Mutations in a minibinder against a putative D-alanine ligase subunit

The target was subunit 2 of a putative D-alanine--poly(phosphoribitol) ligase from Bacillota.

Target sequence: MKDKVIEILMDLVPDFEYSDDVKLLDDGILDSFDIVNLVLEINEEFGVEIGVEDVSEENFETVDSICELIKEKLEY

Starting minibinder sequence: SMVKEGYIALTRIVKALLANDDAGKKKIVALVEKEGMDPHEVLNEIKKIAKEKGSKEGVEVVDFVMKNASDEAIKEHLRLMAHVLKQ

Predicted starting complex, target first:
Amino acid sequence: MKDKVIEILMDLVPDFEYSDDVKLLDDGILDSFDIVNLVLEINEEFGVEIGVEDVSEENFETVDSICELIKEKLEY
Amino acid sequence: SMVKEGYIALTRIVKALLANDDAGKKKIVALVEKEGMDPHEVLNEIKKIAKEKGSKEGVEVVDFVMKNASDEAIKEHLRLMAHVLKQ
Repeated sequence: MKDKVIEILMDLVPDFEYSDDVKLLDDGILDSFDIVNLVLEINEEFGVEIGVEDVSEENFETVDSICELIKEKLEY
Repeated sequence: SMVKEGYIALTRIVKALLANDDAGKKKIVALVEKEGMDPHEVLNEIKKIAKEKGSKEGVEVVDFVMKNASDEAIKEHLRLMAHVLKQ
């Protein structure tokens, strides 16, 4: 799961080394418009339905938080 | 898919067109959030702004999305964009 999420991030914002301690929003790696495109890519890749209600800094701050959101959607 | 690539392009165009244009942002947000939101009305307003700013790419992207995506898929994407425009 994590490797695929990192692949998606590299497609959106290339030439960056994604690690567990990178704050994607606070460190300026992604802007809020990148989150919109990230949601599109995740929903297609994992067959989940992330929506507007799921868009928050808590959910998209790190690679790990994104993976946790995906796991939640896959269980339901 | 080509439709997904159209949405990615639309998001990037909207970001560029409305950079430092708070009136444009508020207008798009108002159109998305009104009851009985018409996704084609919203897309036509984005296309109008693209024309006013000389963005031929913006016009082409809007036309592609209008032609190739379902109204419900467009609505969902527009709601996401309106959410981020409200910052």

All structures and binding outcomes described here were predicted by computer, not measured.

The first variant carried K4R, in helix 1 of the binder, and predicted affinity was essentially unchanged. Lys4 had rested against the target's Glu41 and Glu44 and formed salt bridges with them, and arginine did the same. Elsewhere, the binder's Arg12 gained a hydrogen bond to the backbone of the target's Leu12, to no evident benefit. Either long, positively charged side chain seemed to suit this acidic patch. The starting design remained the incumbent, the best design so far and the basis for the next comparison.

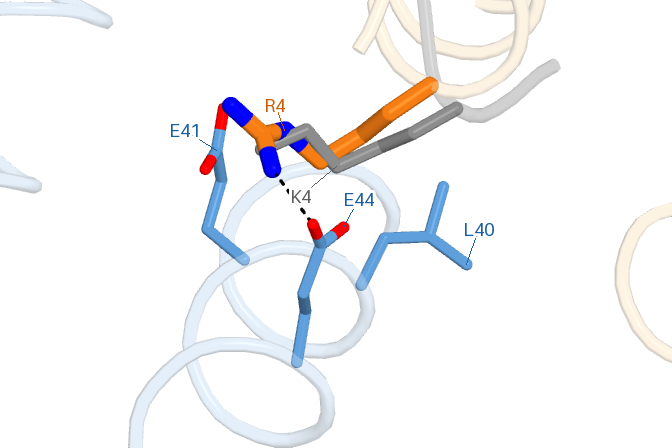
K4R is shown with the old side chain in gray, the new one in orange, and the target's Leu40, Glu41 and Glu44 in blue. The close-ups each come from a single predicted structure, whose polar contacts are dashed; the text follows the consensus of the predictions, so the two can differ.

V84H, in helix 5 of the binder, was predicted to weaken binding. Val84 had nestled against Ser32, Phe33 and Val36, on a helix of the target. With histidine there, the binder could not be placed reliably, so its new contacts were unknown. A larger, more polar ring plausibly fitted poorly against this mostly nonpolar surface.

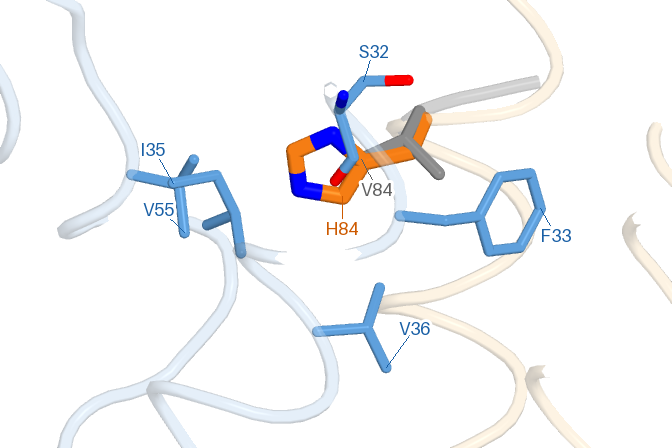
V84H is shown with the target's Ser32, Phe33, Ile35, Val36 and Val55.

The predicted effect of T11L, in helix 1, was neutral. Thr11 had lain against the target's Phe33, Val36 and Asn37, with a hydrogen bond to Asn37. Leucine, which has no hydroxyl, kept only the nonpolar partners. Elsewhere in the binder, Ser1 gained hydrogen bonds to the target's Glu44 and Lys4 reached its Leu40, while Leu85 lost touch with its Phe33. These gains and losses may have cancelled, and the mutation was not kept.

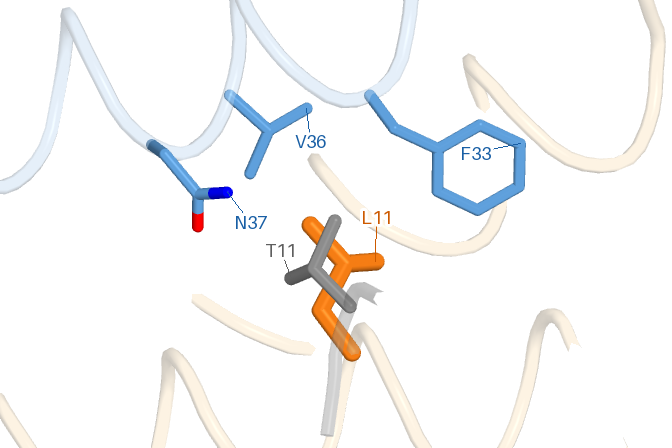
T11L appears beside the target's Phe33, Val36 and Asn37.

When K4R and T11L were made together in helix 1, predicted affinity decreased. The modelled complex was too uncertain to show what became of the salt bridges at binder position 4 or the packing at position 11, so contacts offered no explanation. Each mutation had been harmless alone, but that tolerance did not extend to the pair.

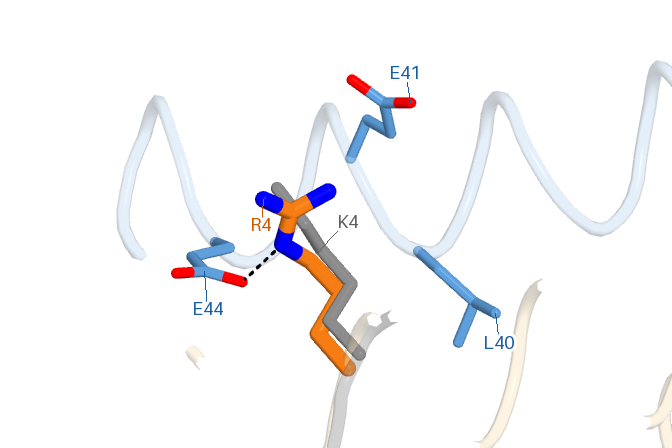
K4R, from the variant that also carried T11L, is drawn with the target's Leu40, Glu41 and Glu44.

V84A, in helix 5, was predicted to strengthen binding greatly. Alanine gave up valine's contact with the target's Val36 but stayed against Ser32 and Phe33, and its backbone now formed a hydrogen bond to Ser32. At the binder's N-terminus, Ser1 gained hydrogen bonds to the target's Glu44, and nearby Lys4 came against the target's Leu40. A lone methyl group probably let the backbone approach more closely, a reading that also fitted the result with the bulkier histidine. This variant became the incumbent.

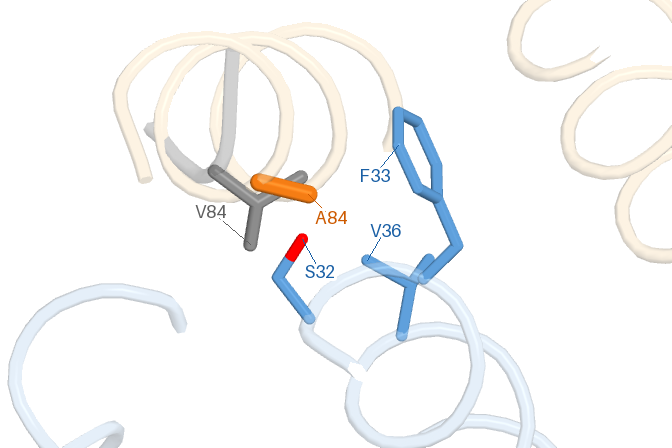
V84A is shown with the target's Ser32, Phe33 and Val36.

Adding I8L, in helix 1, to the new incumbent left predicted affinity about where it was. Ile8 had touched the target's Asn37 and Glu41, whereas leucine touched Asn37 and Leu40. The binder's Glu5 also ceased to lie near the like charge of the target's Glu41. Moving the branch point of the side chain apparently traded one contact for another of similar worth, and isoleucine stayed.

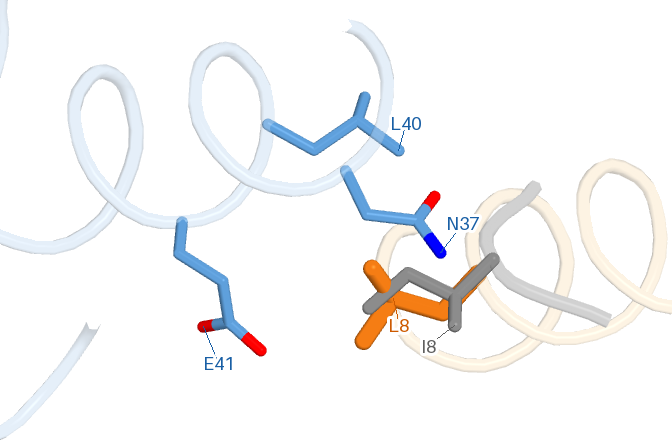
I8L is drawn alongside the target's Asn37, Leu40 and Glu41.

For M81A, in helix 5, the predicted effect was negative. Met81 had only grazed the target's Val36, and alanine did likewise, so direct contact did not account for the difference. However, the binder's His77, one helical turn away, lost its contact with the target's Leu40. Methionine may have supported the surrounding interface, a role that a side chain can play while hardly meeting the target itself.

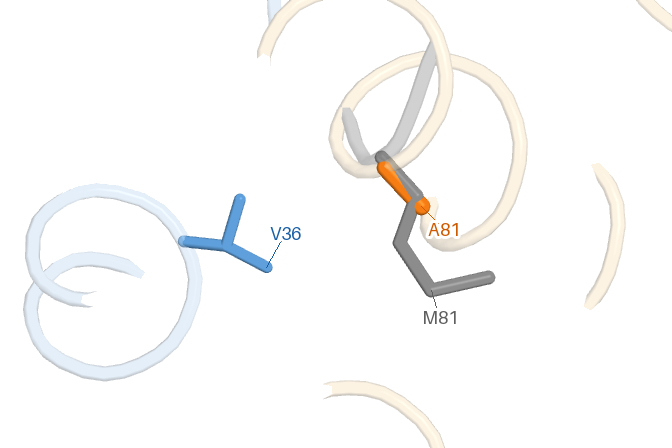
M81A is shown with the target's Val36.

Predicted affinity decreased with S1V, in the loop at the binder's N-terminus. Ser1 had made hydrogen bonds to the target's Glu44 through both backbone and side chain, while valine merely brushed that residue. The binder's Lys4 also parted from the target's Leu40. A nonpolar side chain cannot replace a hydroxyl as a partner for a carboxylate, and the loss seemed to outweigh any relief from the binder's Glu5 no longer lying near the target's Glu41.

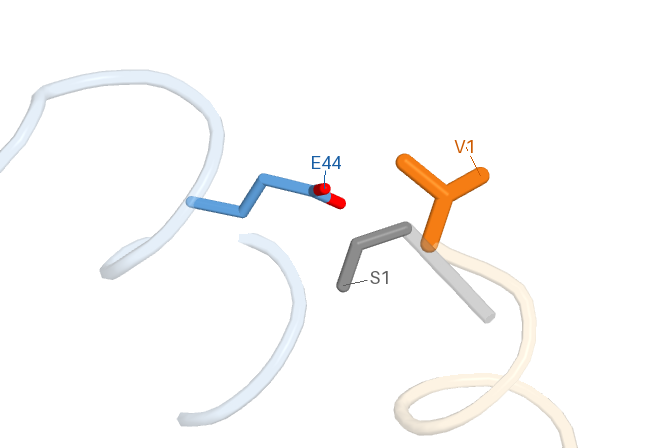
S1V appears next to the target's Glu44.

H83N, in helix 5, made no appreciable difference to predicted binding. His83 had leaned on the target's Val52 and Val55, and the smaller asparagine reached only Val52. This suggested that neither the imidazole ring nor its contact with Val55 contributed much. The incumbent was retained.

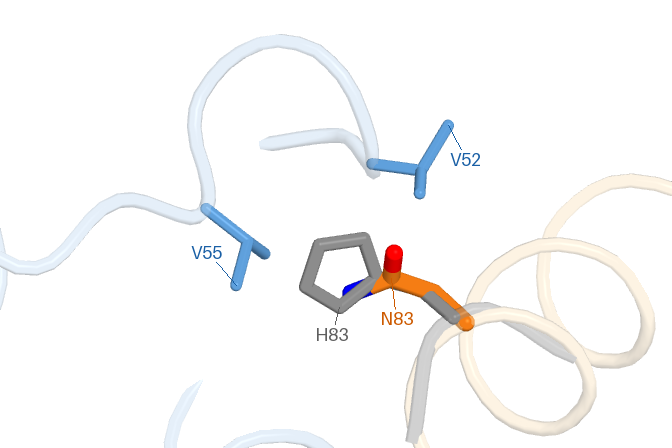
H83N is drawn with the target's Val52 and Val55.

The next variant combined T11W in helix 1 with R79Q in helix 5, and predicted affinity decreased sharply. In the incumbent, Thr11 sat against the target's Phe33, Val36 and Asn37, and Arg79 lay along its Val52. No dependable arrangement of the complex emerged for the variant. Tryptophan may have been too large for a site that accepted threonine or leucine, but shortening and neutralizing Arg79 could also have mattered, and the effects could not be separated.

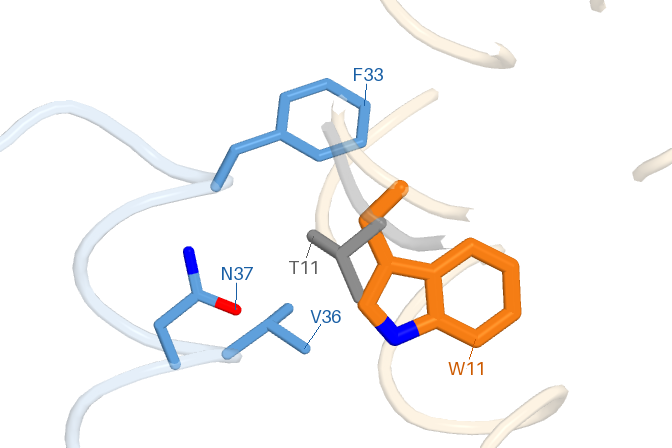
T11W, from the variant that also carried R79Q, is shown with the target's Phe33, Val36 and Asn37.

With L80F, in helix 5, predicted affinity held roughly steady. Leu80 had contacted the target's Val36 and Val52, and phenylalanine kept these while extending to Val39, Gly51 and Val55. This valine-rich surface evidently had room for an aromatic ring. The contacts did not explain why broader coverage brought no advantage, and leucine was kept.

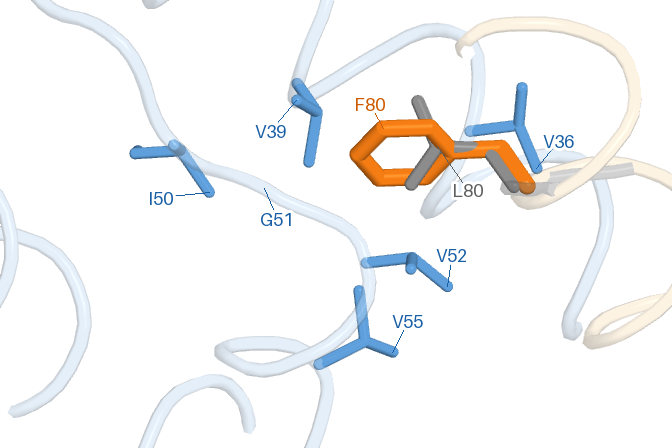
L80F is shown among the target's Val36, Val39, Ile50, Gly51, Val52 and Val55.

Y7L, in helix 1, had a positive predicted effect. Tyrosine and leucine both rested on the target's Leu40, so no new partner explained the gain. One possibility was that the large phenolic ring was unnecessary here, and that a smaller side chain let the helix settle more comfortably against the target. The variant, now carrying Leu7 and Ala84, became the incumbent.

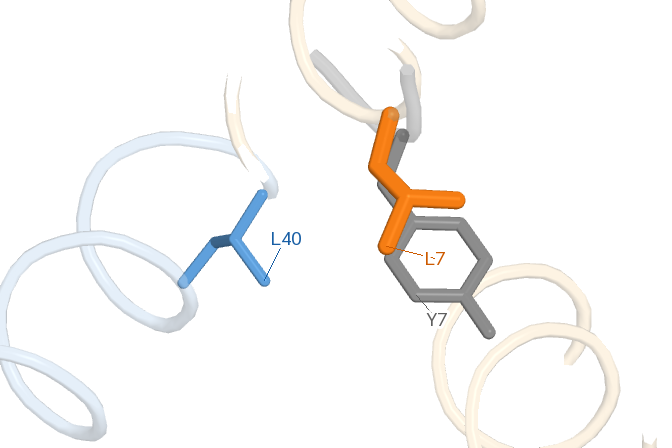
Y7L is drawn beside the target's Leu40.

R12L, also in helix 1, was predicted to weaken binding severely. The binder's Arg12 had made only glancing contact with the target's Asn37, and the leucine variant could not be positioned on the target with any certainty. So slight a contact did not explain so large a loss. Because the target is rich in acidic residues, arginine may have supplied longer-range electrostatic attraction, or it may have helped maintain the binder's own structure.

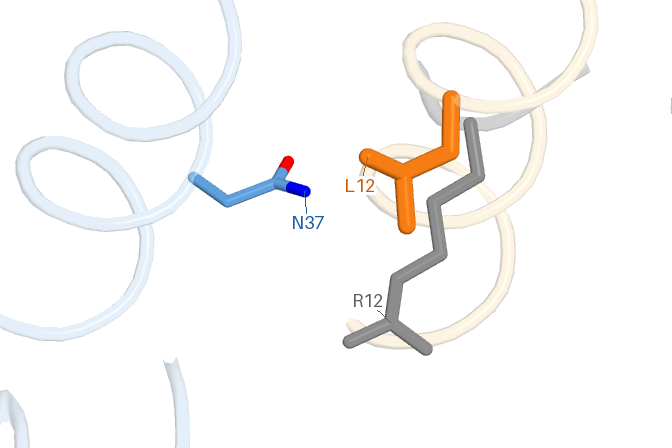
R12L is shown with the target's Asn37, with the variant superimposed on the incumbent's pose.

The predicted effect of A84F, in helix 5, was strongly negative. Phenylalanine still touched the target's Ser32 and reached Ile35, Val36 and Val55, but it lost alanine's backbone hydrogen bond to Ser32 and its contact with Phe33. Neighboring binder residues came away too: Arg79 from the target's Val52, His83 from its Val55, and Gln87 from its Ser32. The ring probably acted as a wedge under this end of the helix. Along with the histidine and valine results, this pointed to a site that favored very little bulk.

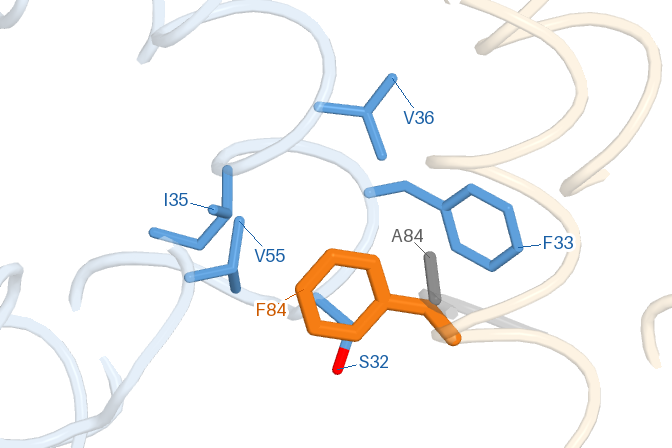
A84F appears with the target's Ser32, Phe33, Ile35, Val36 and Val55.

I8Y, in helix 1, decreased predicted affinity. Tyrosine kept isoleucine's contact with the target's Asn37 and exchanged Glu41 for Leu40, while the binder's Met81 settled against the target's Val36. Leucine had made the same exchange without penalty in an earlier incumbent, so the switch of partners was an unlikely cause. The size and rigidity of the aromatic ring were more plausible reasons.

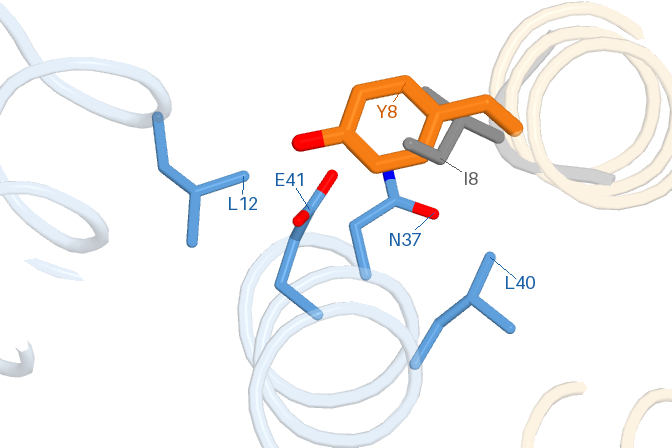
I8Y is shown with the target's Leu12, Asn37, Leu40 and Glu41.

At the same position, I8Q was predicted neither to strengthen nor to weaken binding. Where isoleucine had simply lain against the target's Asn37 and Glu41, glutamine lay against Asn37 and Leu40, formed backbone-mediated hydrogen bonds with Asn37, and hydrogen-bonded to Glu41. Polar groups must give up bonds to water in order to pair at an interface, which may be why these additions brought no net gain. The incumbent was unchanged.

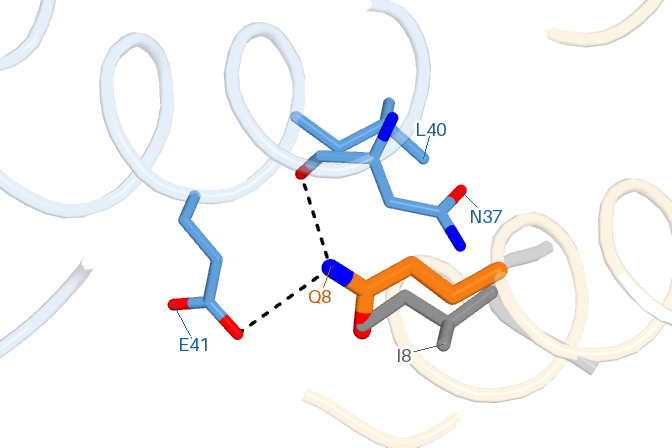
I8Q is drawn with the target's Asn37, Leu40 and Glu41.

L85F, near the end of helix 5, was predicted to weaken binding. Both leucine and phenylalanine contacted the target's Phe33, so the contacts alone left the result unexplained. Aromatic rings pair well only in certain geometries, and the smaller, more adaptable leucine may have fitted the target's ring better.

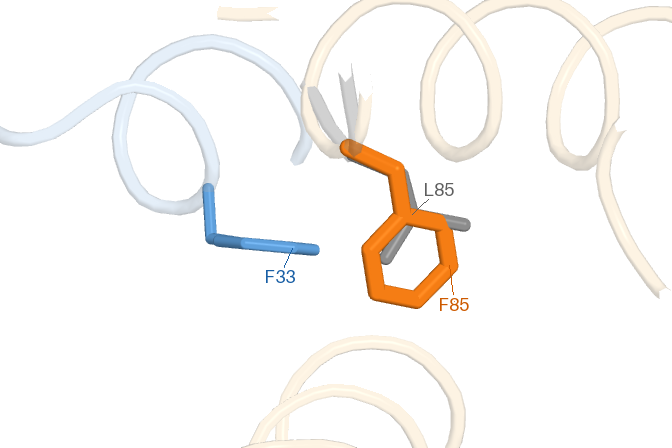
L85F appears beside the target's Phe33.

L7Q and I8L were introduced together in helix 1, and predicted affinity increased. Leu7 had rested on the target's Leu40, whereas Gln7 only skimmed Asn37 and Leu40. Leu8 kept isoleucine's contacts with the target's Asn37 and Glu41, added Leu40, and formed a backbone hydrogen bond to Asn37. The binder's Met81 also closed onto the target's Val36. Position 8 may have taken over Leu40 as position 7 withdrew. Neither mutation could be credited alone, since I8L had been neutral beside Tyr7 and L7Q was never tested separately. Both were kept.

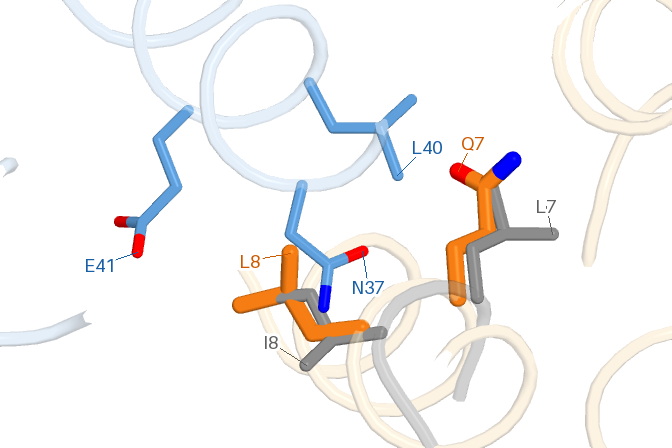
L7Q and I8L are shown with the target's Asn37, Leu40 and Glu41.

This last variant was the best of the series. It differed from the starting design by Y7Q, I8L and V84A, its interface was modelled with confidence, and its predicted binding was much stronger than at the start.

Final minibinder sequence: SMVKEGQLALTRIVKALLANDDAGKKKIVALVEKEGMDPHEVLNEIKKIAKEKGSKEGVEVVDFVMKNASDEAIKEHLRLMAHALKQ

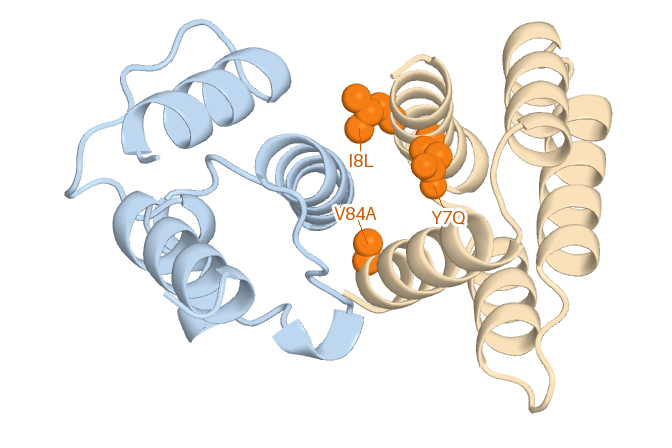
The whole final complex is shown with the target in pale blue, the binder in pale orange, and the side chains that differ from the start as orange spheres.

Overall, the predictions favored a binder that covered the target's nonpolar Phe33, Val36, Leu40 and Val52 with helices 1 and 5 and offered polar partners to the acidic residues around them. On helix 5, the clearest preference was for a very small side chain at position 84, where alanine allowed a backbone hydrogen bond to the target's Ser32. Leucine or phenylalanine served at position 80, leucine was preferred to phenylalanine at 85, and methionine to alanine at 81, while position 83 accepted histidine or asparagine.

In and around helix 1, the predictions favored a hydrogen-bonding serine at position 1 for the target's Glu44, and accepted lysine or arginine at position 4 for its Glu41 and Glu44. The binder's Lys15 paired with the target's Asp31, although it was never varied. Threonine suited position 11, Arg12 was worth keeping despite its scant contact, and the best pairing at positions 7 and 8 was glutamine with leucine. The choices to avoid, by these predictions, were rings at binder positions 7, 8, 84 and 85, nonpolar replacements for Ser1 or Arg12, truncation of Met81, and the combinations of K4R with T11L and T11W with R79Q.